# Fitting a minibinder to the helix and strand of EutM

How does a small protein cover a greasy patch that has charges at its rim and polar backbone along one side? That is the problem posed by this site on EutM, a bacterial microcompartment shell protein from *Escherichia coli*. The binder is a helical minibinder of 82 residues.

Target sequence: MEALGMIETRGLVALIEASDAMVKAARVKLVGVKQIGGGLCTAMVRGDVAACKAATDAGAAAAQRIGELVSVHVIPRPHGDLEEVFPIGLKGDSSNL

Starting binder: DMLSKFKTALKLLRNLVADAESPDVERILKFAESMYAEIDNLTRKETESRFNKMIRATKDKDLKELLQQILSIILSIYEANS

The two are predicted to dock like this:
Amino acid sequence: MEALGMIETRGLVALIEASDAMVKAARVKLVGVKQIGGGLCTAMVRGDVAACKAATDAGAAAAQRIGELVSVHVIPRPHGDLEEVFPIGLKGDSSNL
Amino acid sequence: DMLSKFKTALKLLRNLVADAESPDVERILKFAESMYAEIDNLTRKETESRFNKMIRATKDKDLKELLQQILSIILSIYEANS
């Protein structure tokens, strides 16, 4: 089960810098981006727990240097039904095989 | 480096467009993929020109605004690294 890392910034500039730093710092994949309004942006990555922590640490530092970091979150072991809350990936459910 | 930031910006454009419902989505996704493949070889002026053509061709107001925002960020990256 992959962990989920998330960074929220004010403005796309900070989000781009954070996202770039995240994917360079660790073995994570950028799996989602949302603009919430009022300039608030969220980027989400997936990888193992250590990778997500390393990525979000690097991303937070990058965001703080360039603009405004709002929040950072790492969900080490998302619940098995995470897809109903965050439709991030397509499950490969083999129950029909 | 500057090129990796451009590529990240193009990935973000793709992700934000993918969930929209508009006739413009397919064209913008193809544009983003084309830009991603070629951005290493484009000048600032060529990059701006291609974005402006796509912006003019885009009828969906929200997607047009998104393209304008991404272009603005790309130009800011050029300025910051010049």

A target helix presents nonpolar Leu12, Val13, Leu15 and Ile16, followed by charged Glu17, Asp20 and Lys24. Beside it runs a strand from Leu30 to Gln35, and nearby lies a tail ending in Leu97. The binder meets this surface mainly with its first helix, helped by its fourth.

All structures here are modeled, so every effect on binding is a prediction rather than a measurement. Each variant is made from and compared with the parent, the best design up to that point.

## The first helix and the target's strand

What does Leu12Met do in the middle of the binder's first helix? It comes out about level in the prediction, so leucine stays. Both side chains lie against target Leu15, Ile16 and Val33. Binder Asp1 gains a salt bridge to target Lys24 but also approaches the like charge of Asp20. Flexible methionine apparently covers the patch about as well as leucine.

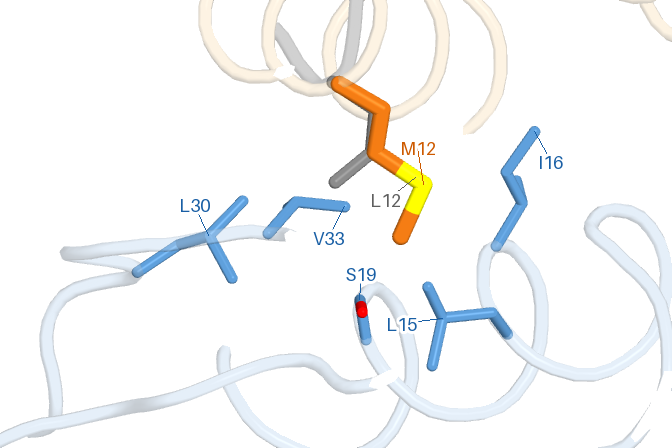
Binder Leu12Met beside target Leu15, Ile16 and Val33, with the old side chain gray, the new one orange and target residues blue. Throughout, dashed lines are the polar contacts of just the one model drawn; the text counts only contacts that most of the models share.

What about Lys11Gln + Asn15Met + Gln69Glu? This variant comes out far ahead in the prediction and becomes the parent. Where binder Asn15 meets only target Val33, methionine extends along Leu30, Val31, Gly32 and Val33. Position 11 only grazes target Leu30 before and after, while position 69, in the fourth helix, goes from brushing target Leu12 and Gln35 to resting on Leu12. A long nonpolar side chain covering the strand is a plausible explanation, but this comparison cannot divide the credit.

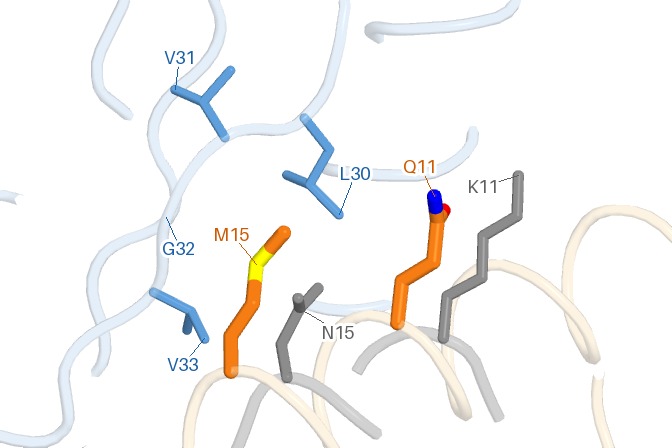
Binder Asn15Met and Lys11Gln beside target Leu30, Val31, Gly32 and Val33.

A turn farther along the first helix, how does Asp19Tyr fare? The prediction puts it far behind, and it is dropped. Binder Asp19 forms a salt bridge with target Lys34, which tyrosine exchanges for a hydrogen bond to the backbone of Val33. Binder Ser4 also loses its hydrogen bond to target Lys24. The lost charge may matter here, or the bulky ring may disturb how the helix sits.

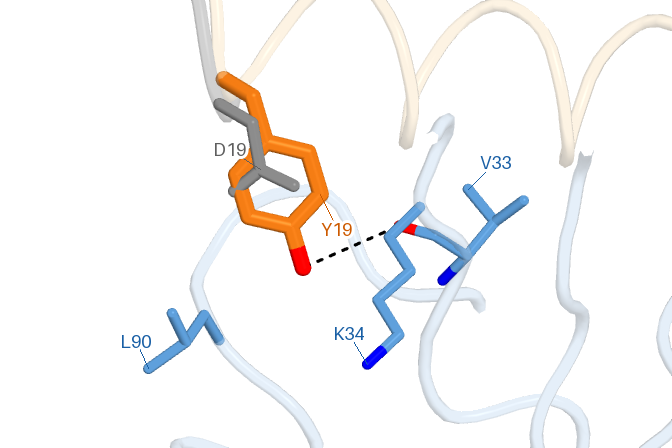
Binder Asp19Tyr with target Val33, Lys34 and Leu90.

Where does Lys5Arg + Met15Asn + Ile70Phe land? It comes out behind, so the parent stands. Arginine keeps the salt bridge from position 5 to target Glu17, and Phe70, in the fourth helix, leans on target Leu12, which isoleucine only skims. Asn15 hydrogen bonds to target Ser94 but gives up the strand except for Val33. That lost coverage is a likely cost, though the other changes may contribute.

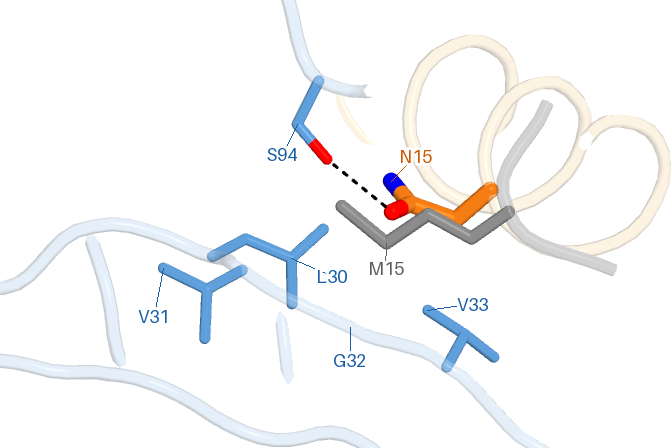
Binder Met15Asn with target Leu30 through Val33 and Ser94.

And Met15Val on its own? It falls far behind in the prediction, and methionine is kept. The variant has no reliable placement on the target, so its contacts cannot be read. Since valine is nonpolar too, greasiness alone seems insufficient: a short, branched side chain probably lacks methionine's reach along target Leu30 to Val33, and it is also less suited to a helix.

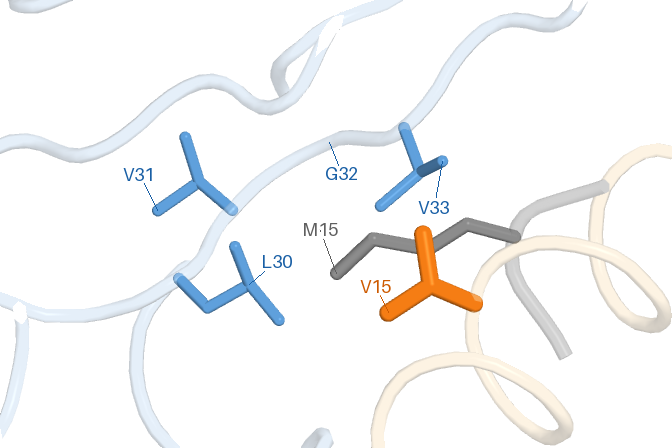
Binder Met15Val with target Leu30, Val31, Gly32 and Val33.

## The flanks of the interface

What happens with Ile73Phe in the binder's fourth helix? The prediction is about even, and isoleucine remains. The ring keeps contact with target Val13 and Ile16 while trading Leu12 for Glu17. Contacts along the binder's first helix are both gained and lost, which suggests that the larger residue rearranges the fit without a net benefit.

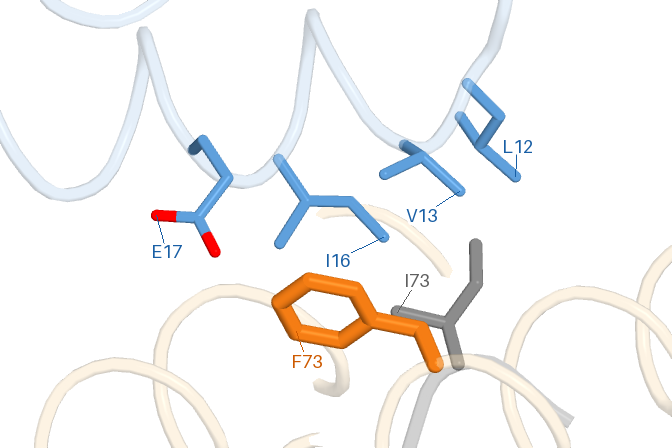
Binder Ile73Phe with target Leu12, Val13, Ile16 and Glu17.

Back on the first helix, what comes of Arg14Tyr? It comes out ahead in the prediction and is carried forward. Arginine has no lasting partner on the target, whereas tyrosine rests against Leu97 in the tail. Binder Gln11 and Tyr36, the latter in the second helix, now meet Leu97 too. The ring may help form a ledge for that nonpolar residue.

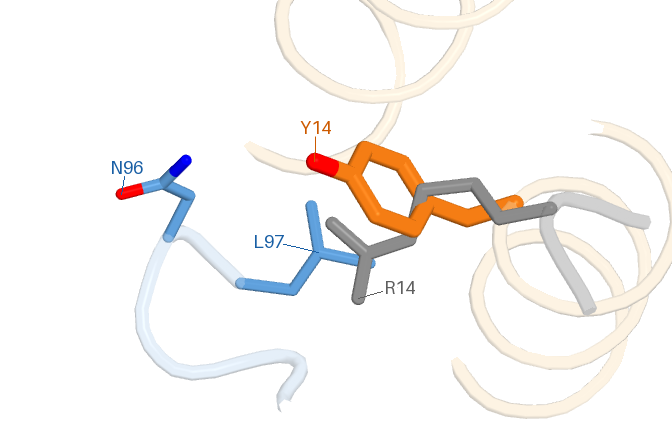
Binder Arg14Tyr with target Asn96 and Leu97.

How does Asp19Gln compare? It edges slightly ahead and becomes the parent. In the model of its own parent, binder Asp19 has no steady target contact, so the earlier salt bridge looks unreliable. Glutamine hydrogen bonds to the backbone of target Val33, although binder Leu16 loses touch with Lys34. Tyrosine reaches the same backbone and fares much worse, so the bond seems useful only when a slender side chain supplies it.

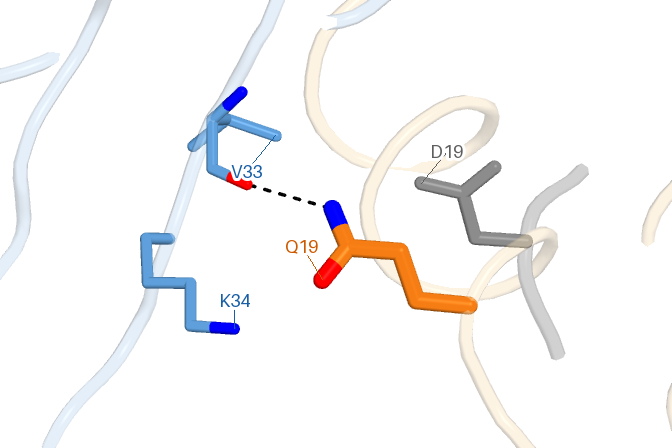
Binder Asp19Gln with target Val33 and Lys34.

What does Leu10Val do to the prediction? The variant comes out roughly level and is not kept. Neither residue at this first-helix position holds a contact with the target. Binder Gln11 and Leu12 pick up target Leu30 while Thr8 loses its hydrogen bond to Asp20, indirect shifts that may offset each other.

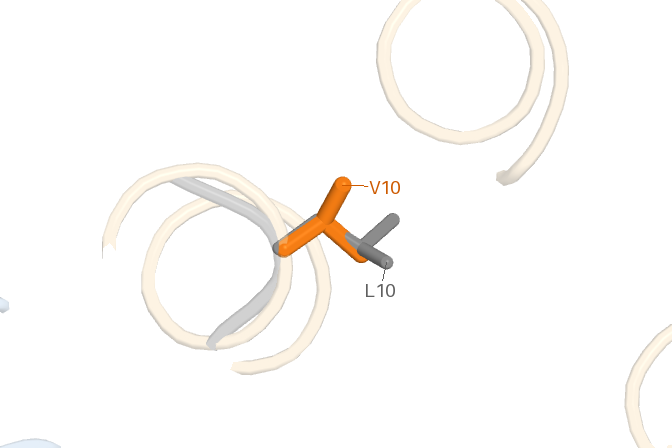
Binder Leu10Val, with no target residue near enough to draw.

## Facing the target's helix

What follows from Thr8Asn? This variant comes out far behind in the prediction, and threonine stays. In the parent, binder Thr8 nestles against target Ile16, Ser19 and Asp20 and hydrogen bonds to Asp20. With asparagine, no dependable bound arrangement emerges. Threonine offers a methyl group and a hydroxyl just where nonpolar surface meets charge, a pairing that an amide probably cannot replace.

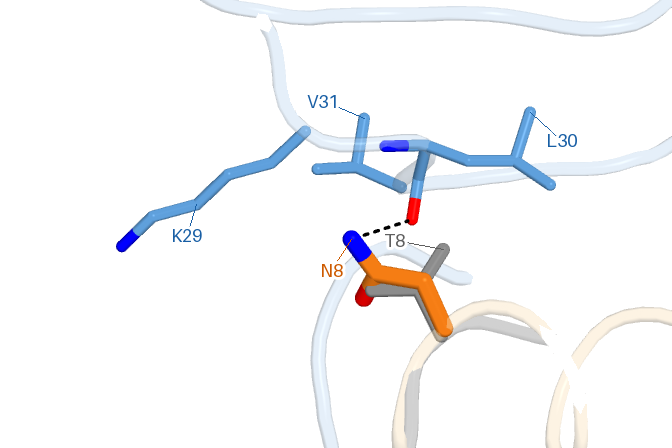
Binder Thr8Asn, with the old binder laid onto the new pose, near target Lys29, Leu30 and Val31.

Next door, how does Ala9Tyr turn out? It lands far behind the parent and is set aside. Binder Ala9 sits against target Ile16, while the tyrosine variant cannot be placed with confidence. A reasonable inference is that a space suited to a methyl group cannot hold an aromatic ring.

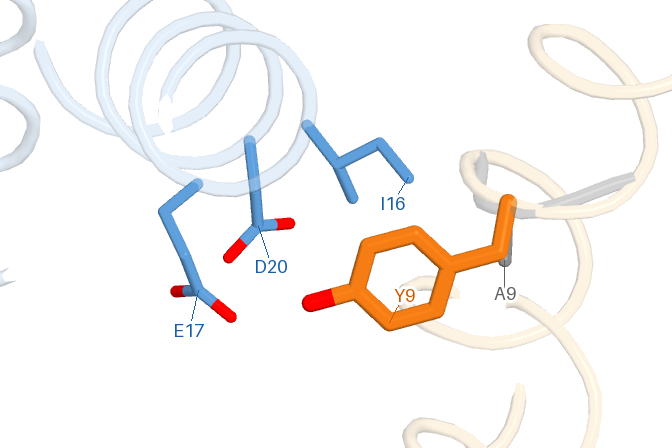
Binder Ala9Tyr, with the old binder laid onto the new pose, near target Ile16, Glu17 and Asp20.

And Ala9Thr? It comes out behind in the prediction, so alanine is retained. Threonine still touches target Ile16, but binder Thr8 loses its own contact there, Lys5 leaves target Asp20, and Ser4 loses its hydrogen bond to Lys24. Together, the changes at position 9 suggest that even modest bulk nudges this end of the helix out of place.

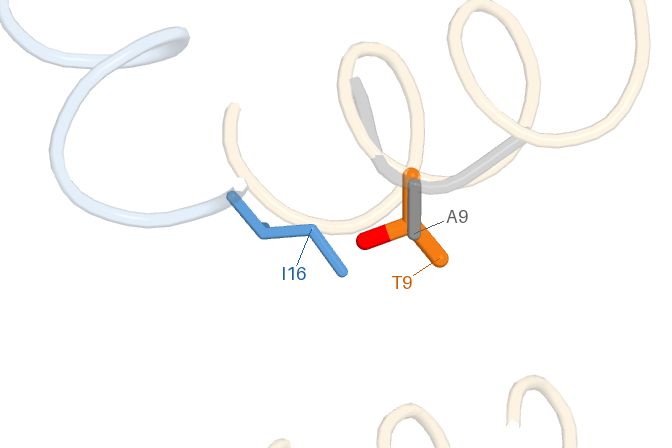
Binder Ala9Thr with target Ile16.

## The middle of the first helix

What is the effect of Tyr14Leu? The prediction places it behind, and the parent is unchanged. In this comparison binder Tyr14 lies against target Leu90, a different partner from before, hinting that the tail is mobile. Leucine finds no steady partner, the binder shifts, and the hydrogen bonds from Ser4 to target Lys24 and from Thr8 to target Asp20 disappear. The cost could come from the missing ring or from that wider movement.

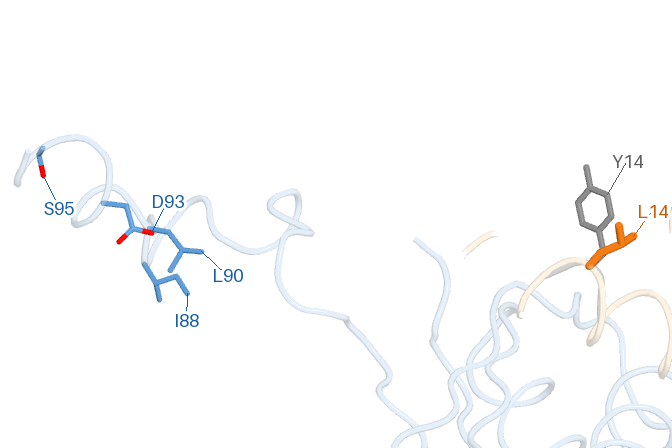
Binder Tyr14Leu with target Ile88, Leu90, Asp93 and Ser95.

Where does the binder's Leu12Ile end up? It comes out ahead in the prediction and becomes the parent. Isoleucine meets the same target residues as leucine, namely Leu15, Ile16 and Val33, and binder Leu16 regains target Lys34. Because methionine also reaches those partners without an advantage, shape is the likely difference: branching next to the backbone may fit more snugly between the target's helix and strand.

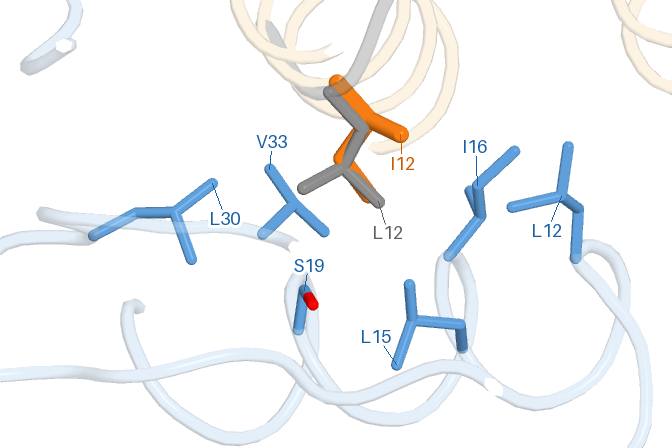
Binder Leu12Ile among target Leu12, Leu15, Ile16, Ser19, Leu30 and Val33.

What about Tyr14Ile? It finishes about level, and tyrosine stays. Here binder Tyr14 hydrogen bonds to target Asn96 and touches Leu97, while isoleucine makes no lasting contact. The ring's tail contacts therefore appear dispensable, and their loss alone cannot account for the leucine result. The contacts at position 14 do not explain why the two isomers differ.

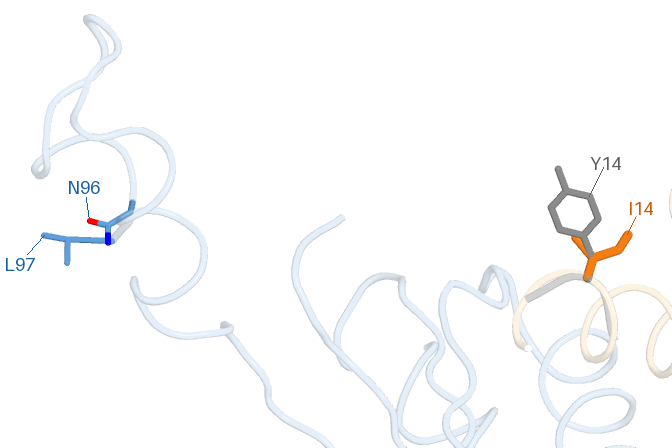
Binder Tyr14Ile with target Asn96 and Leu97.

## The two ends of the first helix

How does Phe6Ile fare? It comes out slightly ahead in the prediction and is adopted. Neither side chain steadily touches the target, and no other contact changes, so the interface offers no explanation for this small gain.

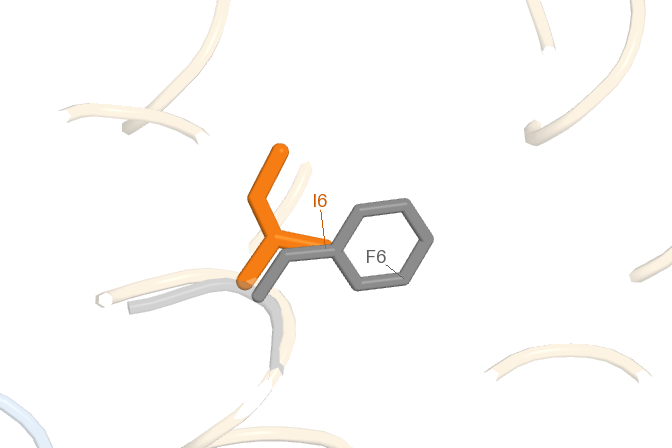
Binder Phe6Ile, with no target residue close enough to show.

What happens with Ser4Tyr? The variant comes out behind, leaving serine in place. Binder Ser4 hydrogen bonds to target Asp20 and Lys24, whereas tyrosine only leans on Lys24. Binder Thr8 also loses its contact with target Ile16 and its bond to Asp20, and new contacts with the tail do not make up the difference. Both residues carry a hydroxyl, but tyrosine probably holds it too far out to serve this charged rim.

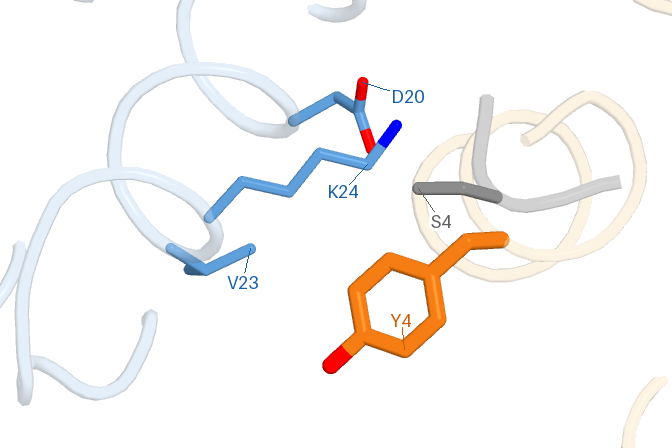
Binder Ser4Tyr with target Asp20, Val23 and Lys24.

At the other end of the helix, what does Gln19Phe do? It comes out far behind in the prediction, and glutamine is kept. The ring touches target Lys34 and Pro87 but cannot hydrogen bond to the backbone of Val33, and binder Thr8 loses its bond to target Asp20. Since tyrosine does poorly here even with the backbone bond, aromatic bulk is the likelier shared problem.

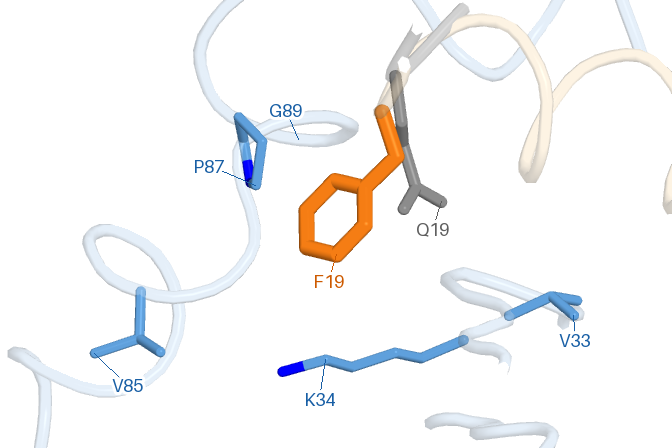
Binder Gln19Phe with target Val33, Lys34 and Pro87.

## The whole interface

The best design of the series carries Phe6Ile + Lys11Gln + Leu12Ile + Arg14Tyr + Asn15Met + Asp19Gln + Gln69Glu. It comes out far ahead of the start in the prediction, and its interface is modeled with confidence.

Final binder: DMLSKIKTALQILYMLVAQAESPDVERILKFAESMYAEIDNLTRKETESRFNKMIRATKDKDLKELLQEILSIILSIYEANS

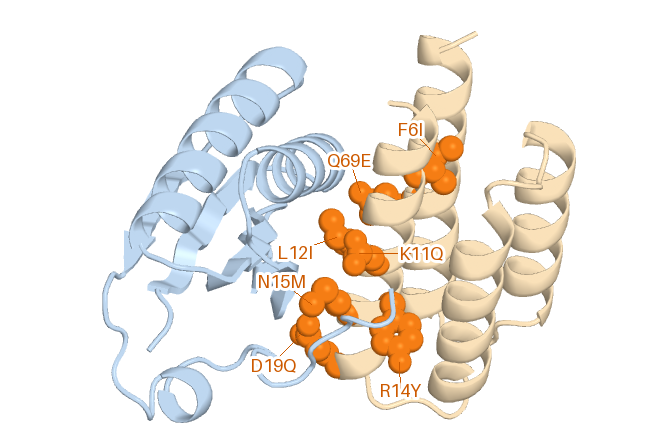
The final complex, with the target pale blue, the binder pale orange and side chains that differ from the start as orange spheres.

So what does EutM want from a binder? The predictions favor a nonpolar center with carefully matched shapes. Binder Ile12 bridges the target's helix and strand, long Met15 covers target Leu30 to Val33, and Leu16 continues along the strand to Gln35. From the fourth helix, Ile73 covers target Leu12, Val13 and Ile16. Position 9, also against target Ile16, does best as a small alanine.

Around that center, the predictions favor compact or slender polar side chains: binder Ser4 for target Asp20 and Lys24, Thr8 for the boundary between Ile16 and Asp20, and Gln19 for the backbone of Val33. A positive residue at binder position 5 pairs with target Glu17. Binder Tyr14 is favored over arginine near the tail, although isoleucine does about as well.

The predictions argue against aromatic rings at binder positions 4, 9 and 19, asparagine at 8, threonine at 9, leucine at 14 and a short side chain at 15. Several of these add contacts and still come out behind, so a new contact is best weighed against what the rest of the helix gives up.